# Substitutions in a minibinder against a TPM domain-containing protein

The target is a TPM domain-containing protein from Gammaproteobacteria.

Target sequence: MIQRLCRHVFSPSVRRAFPPATLQAITEAIAAGEQRHGGQVMFAVEADLPLAALWHRVTPRQAAEHAFARLRTWDTTHNNGVLIYLLLADHAIEIVADRGLHGRVSPAQWQRVCTHLREGLRGSHPVEALQDAIDEVSSLIEGHFPASTRSNDDALPNSPQLLG

Starting minibinder: NSFSVNDDKELLQFVKENKDRLKSSKKGRKKAKELLDIIKGEIKYLENSKDKSEEVKEKIKIDKKIKKVLEDFILN

In silico complex, binder last:
Amino acid sequence: MIQRLCRHVFSPSVRRAFPPATLQAITEAIAAGEQRHGGQVMFAVEADLPLAALWHRVTPRQAAEHAFARLRTWDTTHNNGVLIYLLLADHAIEIVADRGLHGRVSPAQWQRVCTHLREGLRGSHPVEALQDAIDEVSSLIEGHFPASTRSNDDALPNSPQLLG
Amino acid sequence: NSFSVNDDKELLQFVKENKDRLKSSKKGRKKAKELLDIIKGEIKYLENSKDKSEEVKEKIKIDKKIKKVLEDFILN
């Protein structure tokens, strides 16, 4: 409890971790992926959670699921929205995929993307790691929802969502 | 919502050791206020509890110390 509380009280700066050039690279990677598939990819970063959430033992996965709902990632014609969620205080990466991808892309496949991204963010080229993760997610969506399935009504933002 | 006495002791230590750091920034002061609200609620919960054990009494005592430390620097 206290170690997690300390991380959320003294959480990293989102602006320092995600400068404008990094945010732009994420936006461009999402846009490029959406030319290949009929789904929607959202990217969200949260520095820390309210301490009441820690008191109620909210996990990074639960926080990601709350972010998915709050960002309306469910609002797609084919239920094929995917959220990439980073919680900086917990060093956590979560991918939440909508129902259209359940039974098509396994939890293990999403977890491999999270593992690759985590390793890449610890390395020398974090922007490339972000671009690669978005490309991996886009490829997984494309395999089941090619660009021909795209709906004009699907207009979730491509820009990173800085929560908090 | 129950804490061990040791959890409350660790929290008291944390607040005492980091009060200047918490006070020095807008985020730190906001987090300190969040913590104060949680501690006030915990004290109220424990005081309204039918559990009159020595453990609960000790938790209330420690929580009141945490509350005072937080109030002293939030209000100043």
């Amino acid at each position: 409890m206290i170690q997690r509380l300390c991380r959320h009280v003294f959480s990293p700066s989102v602006r320092r971790a995600f400068p404008p050039a990094t945010l732009q690279a994420i936006t461009e990677a999402i846009a490029a992926g959406e030319q290949r598939h009929g789904g929607q990819v959202m990217f969200a970063v949260e520095a820390d959670l309210p301490l009441a959430a820690l008191w109620h033992r909210v996990t990074p996965r639960q926080a990601a699921e709350h972010a998915f709902a709050r960002l309306r990632t469910w609002d797609t014609t084919h239920n094929n929205g995917v959220l990439i969620y980073l919680l900086l205080a917990d060093h956590a990466i979560e991918i939440v995929a909508d129902r259209g991808l359940h039974g098509r892309v396994s939890p293990a496949q999403w977890q491999r993307v999270c593992t690759h991204l985590r390793e890449g963010l610890r390395g020398s080229h974090p922007v490339e790691a972000l671009q690669d993760a978005i490309d991996e997610v886009s490829s997984l969506i494309e395999g089941h929802f090619p660009a021909s399935t795209r709906s004009n009504d699907d207009a979730l933002p491509n820009s990173p969502q800085l929560l908090g | 919502n129950s804490f061990s006495v040791n959890d409350d002791k660790e929290l008291l230590q944390f607040v005492k050791e980091n009060k200047d750091r918490l006070k020095s920034s807008k985020k730190g002061r906001k987090k300190a206020k969040e913590l104060l609200d949680i501690i006030k609620g915990e004290i109220k919960y424990l005081e309204n509890s039918k559990d009159k054990s020595e453990e609960v009494k000790e938790k209330i005592k420690i929580d009141k110390k945490i509350k005072k430390v937080l109030e002293d620097f939030i209000l100043n």

All structures are modeled, and the effects on binding are computed estimates that have not been tested experimentally.

## The N-terminal loop and the contacts near target F10

The first variant combines N1H, L22E and L35W. Binder N1 has no stable contact, L22 in helix 1 rests against target F10, and L35 in helix 2 grazes target L5 and L51. It is predicted to fall far behind the starting design and is dropped. The model cannot place it reliably, perhaps because a charge beside F10 or a bulky ring at position 35 fits poorly.

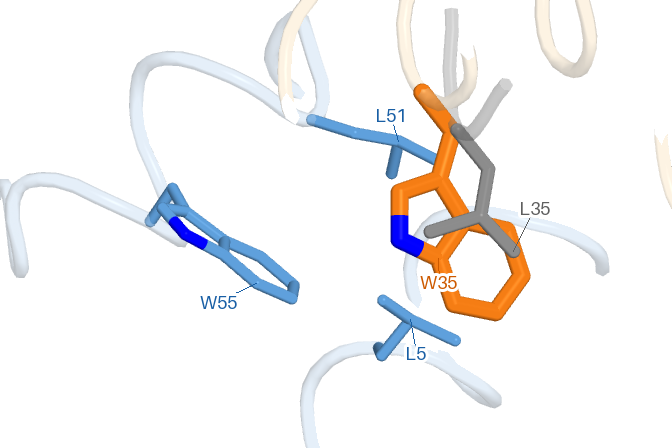
L35W near target L5, L51 and W55, overlaid on the starting pose, with the old side chain gray, the new one orange and target residues blue. Here and below, any dashes link polar atoms that lie close in one sampled model; the text goes by what most predictions agree on, which may be fewer bonds.

Next come F3K, L22Y and K27R. Binder F3, in the N-terminal loop, lies against target W55, and L22 against F10, while K27 in helix 2 hydrogen-bonds to target S11 and forms a salt bridge with D48. The modeled complex seems much more loosely bound, so the starting design stays. No dependable binding mode emerges; lysine may be a poor substitute for the ring beside W55.

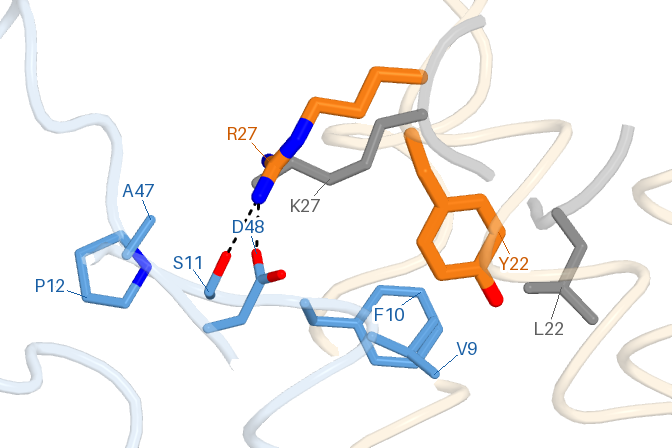
K27R and L22Y with target V9, F10, S11 and D48.

F3M and K27R alter the same W55 and S11/D48 contacts, now alongside L11H, where the helix 1 leucine brushes target I2 and L5. The predicted outcome is a large loss of affinity, and the variant is discarded. Its placement is uncertain. Arginine preserves the charge at position 27, but both variants carrying it also remove the ring at position 3, so the cause is unresolved.

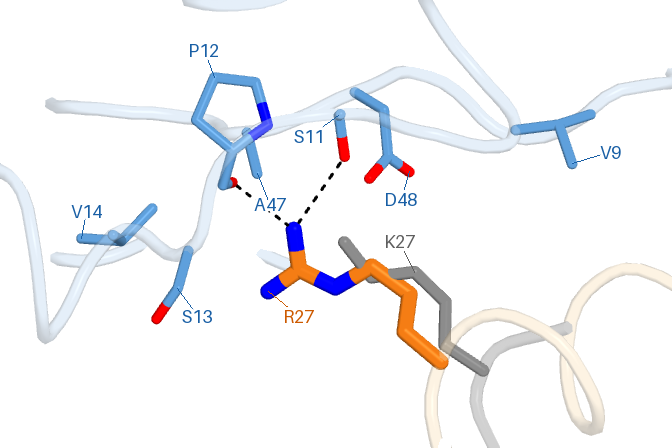
K27R with target V9, S11, P12 and D48.

Another variant introduces E10Q, L11I and K27H. Binder E10 in helix 1 touches target I2, L11 lightly meets I2 and L5, and K27 engages S11 and D48. The model points to an affinity gain, making this the best design so far. Q10 retains I2, I11 reaches target W55, and F3 adds target M1. H27 trades the lysine's contacts for a hydrogen bond to the target V9 backbone. The added nonpolar packing may outweigh the lost salt bridge, though no substitution is isolated.

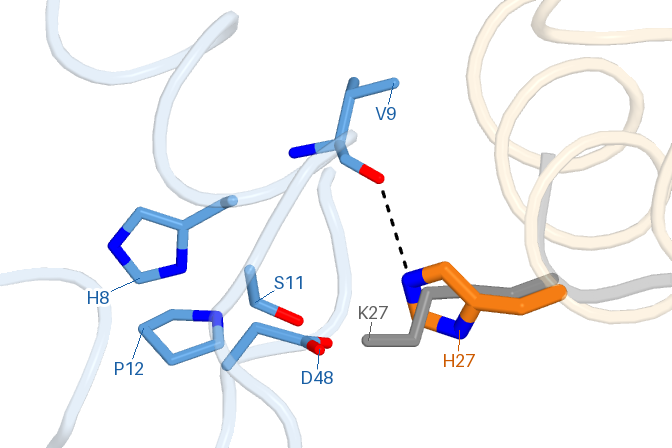
K27H with target H8, V9, S11 and D48.

## The target's N-terminal helix and the L51 patch

On this new background, F3L, I11M and F14Y replace binder residues that contact, respectively, target M1 and W55, W55 alone, and the cluster of I2, L5, C6, V9 and F10. The variant is predicted to underperform the best design so far by a wide margin and is set aside. L3 keeps only M1, M11 switches to I2, and Y14 keeps only C6 and F10. Binder Q10 also loses target I2, and I38 loses A52. The tyrosine hydroxyl probably suits this nonpolar patch poorly.

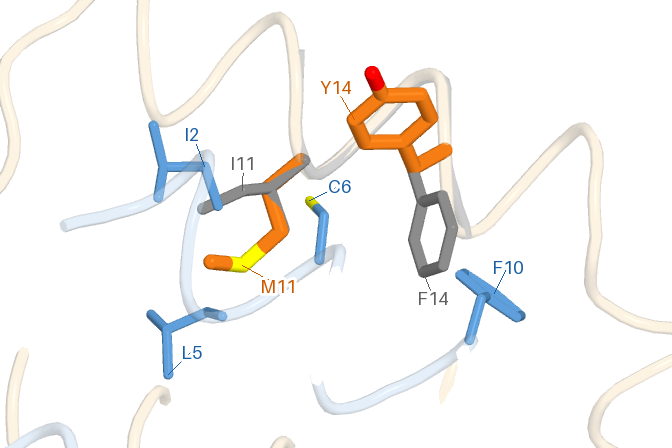
F14Y and I11M with target I2, L5, C6 and F10, with the earlier binder overlaid on the new pose.

F14L changes the same helix 1 residue, together with E34R and I38L in helix 2. Binder E34 leans on target L51 and hydrogen-bonds to its backbone, while I38 contacts L51, A52 and W55. Predicted binding is much looser, and none is kept. The model finds no reliable arrangement. Leucine may underfill the space at position 14, and arginine cannot accept a backbone hydrogen bond as glutamate can.

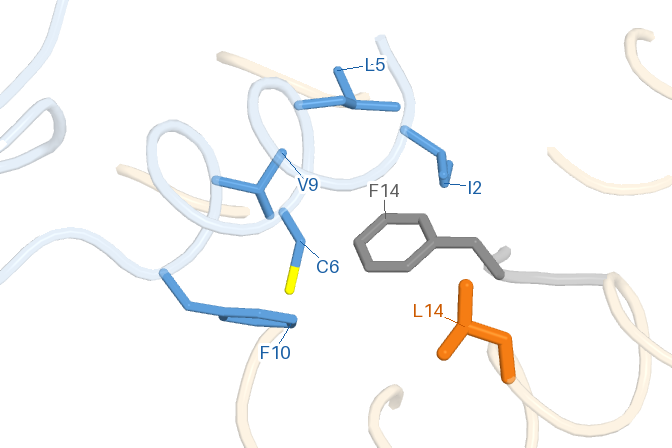
F14L among target I2, L5, C6, V9 and F10, overlaid on the earlier design's pose.

The next set is N1Y, L22I and K31W. Binder N1 skims target W55 and R57, and L22 touches F10. K31 in helix 2 lies along target V9 and L51, pairs with D48 and hydrogen-bonds to the L49 backbone. Computed affinity drops sharply, so the variant is dropped. Y1 grazes W55, I22 keeps F10, and W31 retains the packing but neither polar bond. Binder F14 loses target L5, and I38 loses A52. These losses apparently outweigh a new salt bridge from binder D7 to target R57 and new H27 contacts with target H8 and V9.

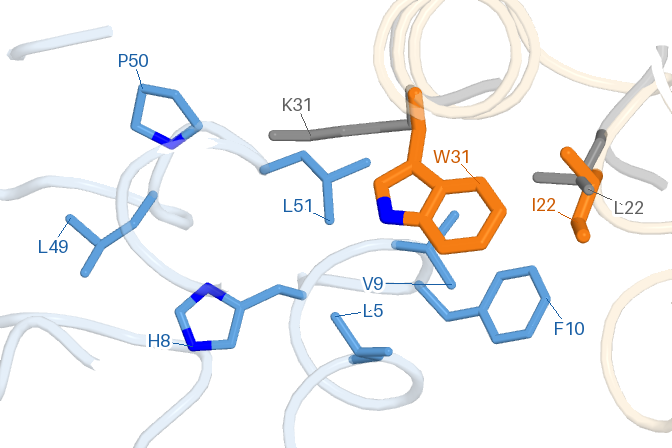
K31W and L22I with target V9, F10, L49 and L51.

Q10N, E34K and I38M alter the binder's contacts with target I2, L51 and the L51/A52/W55 patch, respectively. The model flags a large affinity loss, leaving the best design so far unchanged. No trustworthy pose results. Charge reversal at position 34 is again a plausible contributor.

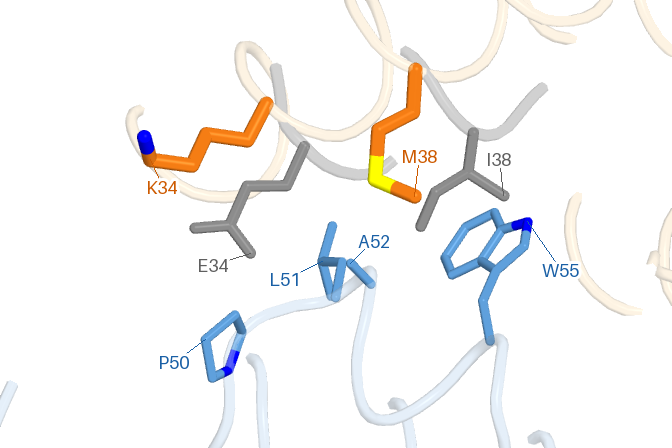
I38M and E34K with target P50, L51, A52 and W55.

F3Y, R21E and E34R replace the binder ring against target M1 and W55, a helix 1 arginine against F10, and the glutamate at L51. This variant ranks far below the best design so far in predicted binding and is not retained. Its position on the target is undetermined, so the added hydroxyl cannot be separated from the two charge reversals.

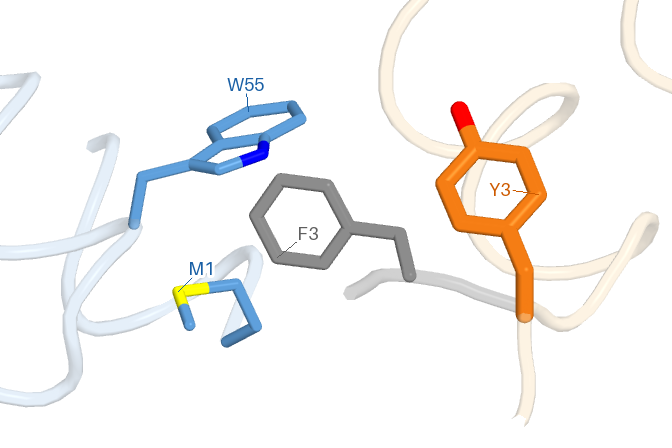
F3Y beside target M1 and W55, overlaid on the earlier design's pose.

F14Y is next paired with K31R and E42R. Binder F14 covers the nonpolar cluster, K31 bonds to target D48 and L49, and E42 in helix 2 only grazes W55. The modeled complex seems far less tightly bound, and the set is discarded. No clear pose emerges. Tyrosine may again be responsible, or arginine may miss the geometry of lysine's bonds.

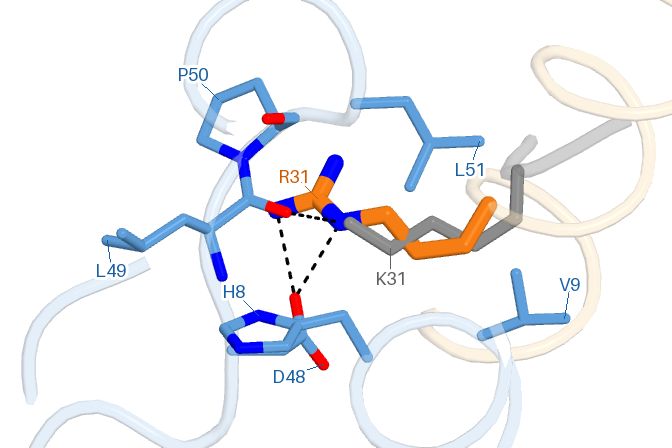
K31R with target V9, D48, L49 and L51.

## The rim around target F10 and W55, and the binder's outer surface

Q10D, N18A and L22N all lie in helix 1, where Q10 touches target I2, and N18 and L22 flank target F10. A large loss of affinity is predicted, and none carries forward. The binder adopts a different pose, with A18 still on F10 but D10 and N22 lacking stable contacts. These short polar side chains probably cover nonpolar surfaces poorly.

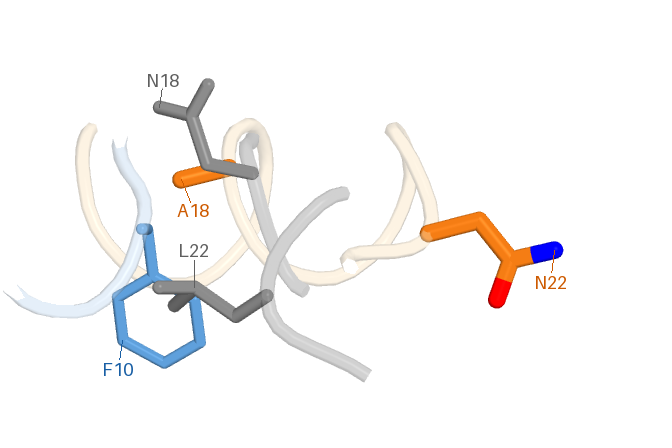
L22N and N18A near target F10, with the earlier binder overlaid on the new pose.

F3W, L22M and E42Q change binder residues that respectively contact target M1 and W55, contact F10, and brush W55. The model indicates an affinity gain, and this becomes the best design so far. W3 keeps both partners, M22 reaches V9 as well as F10, and Q42 remains marginal. Binder D7 gains target M1, and H27 adds a hydrogen bond to target S11; I11 now lies against M1, and S2 against W55. A larger ring and a flexible nonpolar chain plausibly improve the fit, though their contributions are not separated.

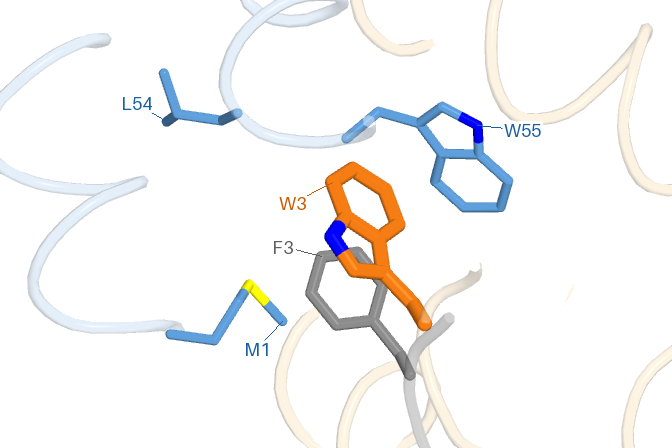
F3W with target M1, L54 and W55.

K40I and Y45K in helix 2, with L75Y in helix 3, replace binder residues that have no persistent target contact. The variant roughly matches the best design so far in predicted binding and is not adopted. The new side chains also make no stable contact, which likely explains the neutral result.

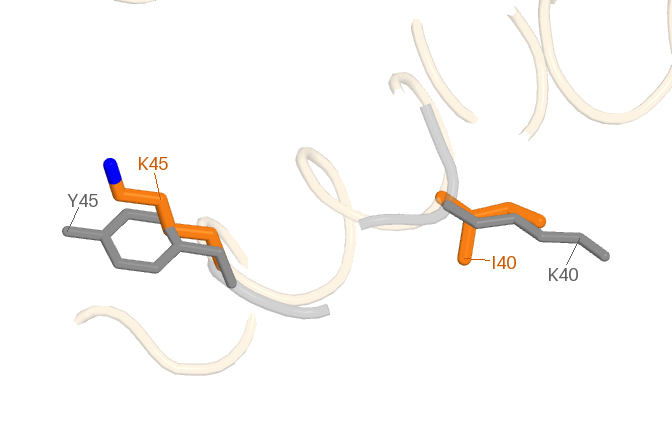
K40I and Y45K, with no target residue near enough to draw.

## The helix 1 core and the polar contacts of helix 2

Q10M, I11Y and F14V replace binder residues touching target I2, M1 and the cluster from I2 to F10, respectively. Modeled binding is much weaker, and the variant is dropped. It cannot be placed reliably; valine is probably too small to span the surface that phenylalanine covers.

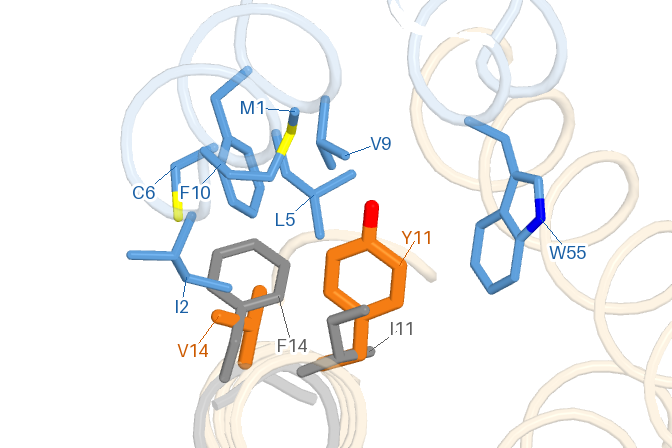
F14V and I11Y with target M1, I2, L5, C6, V9, F10 and W55.

S2D, K31E and E34P alter the binder loop's contact with target W55 and the helix 2 bonds to D48, L49 and L51. Predicted affinity falls steeply, so none is kept. The pose is unresolved. E31 would likely repel target D48, and proline may distort the helix while removing a hydrogen bond.

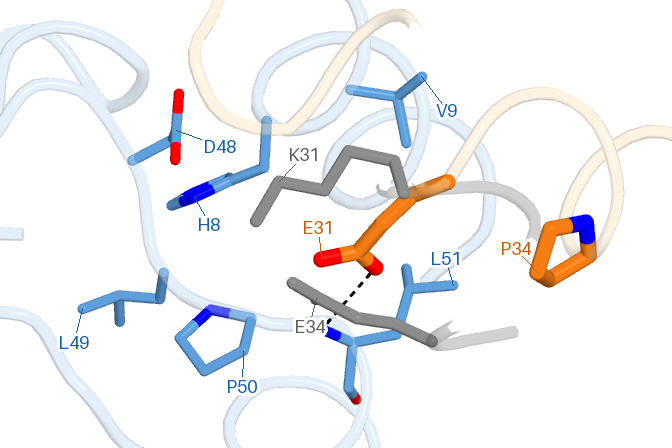
K31E and E34P with target V9, D48, L49 and L51.

S2W, F14Y and R21M replace binder residues at target W55, the nonpolar cluster and F10, respectively. The model flags a large affinity loss, and the best design so far stands. The binder shifts: W2 and M21 have no stable contacts, Y14 only brushes F10, W3 and D7 lose target M1, and Q10 loses I2. Poor accommodation of tyrosine at position 14 would fit all three variants containing it.

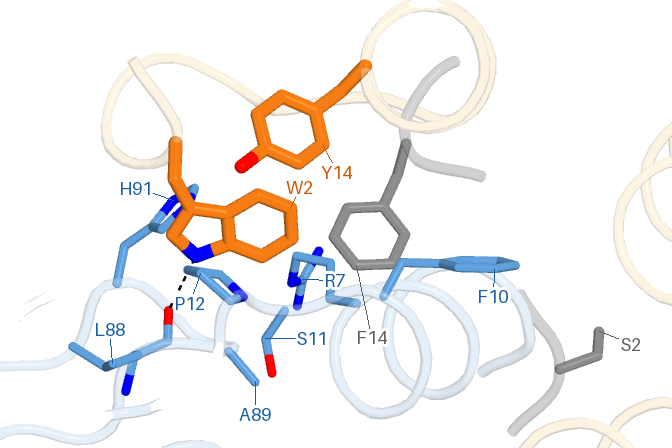
F14Y and S2W with target R7, F10, S11 and L88, with the earlier binder overlaid on the new pose.

## The final design and the target's preferences

The best design overall carries F3W, E10Q, L11I, L22M, K27H and E42Q. It has a confidently modeled interface and is predicted to bind better than the starting design.

Final sequence: NSWSVNDDKQILQFVKENKDRMKSSKHGRKKAKELLDIIKGQIKYLENSKDKSEEVKEKIKIDKKIKKVLEDFILN

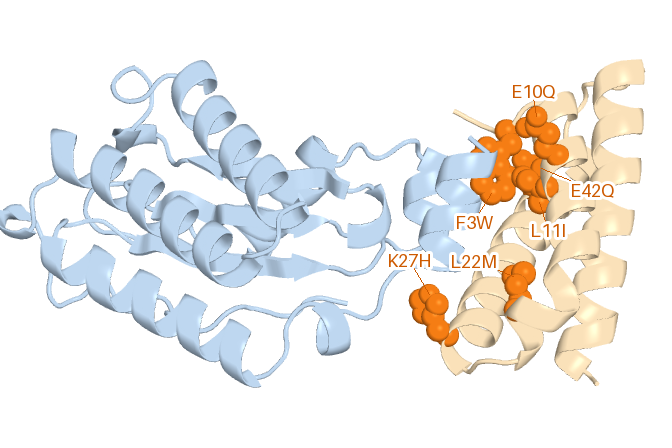
The final complex, with the target pale blue, the binder pale orange and side chains that differ from the start as orange spheres.

The predictions favor broad nonpolar coverage of the target's N-terminal segment and its L51/W55 patch. Binder position 14 is central, with phenylalanine spanning target I2, L5, C6, V9 and F10. Around it, they favor tryptophan at position 3 against M1 and W55, methionine at 22 against V9 and F10, and isoleucines at 11 and 38 against M1 and the L51 patch. Binder Q10 covers target I2, while N18 and R21 flank F10.

The favored polar contacts come from helix 2: H27 to target V9 and S11, K31 to D48 and the L49 backbone, and E34 to the L51 backbone. The predictions argue against smaller or hydroxylated side chains at position 14, short polar or charged ones at 22, and replacing K31 or E34. Changes at positions 40, 45 and 75 make little predicted difference. Because every variant combines three substitutions, each single-position preference remains an inference.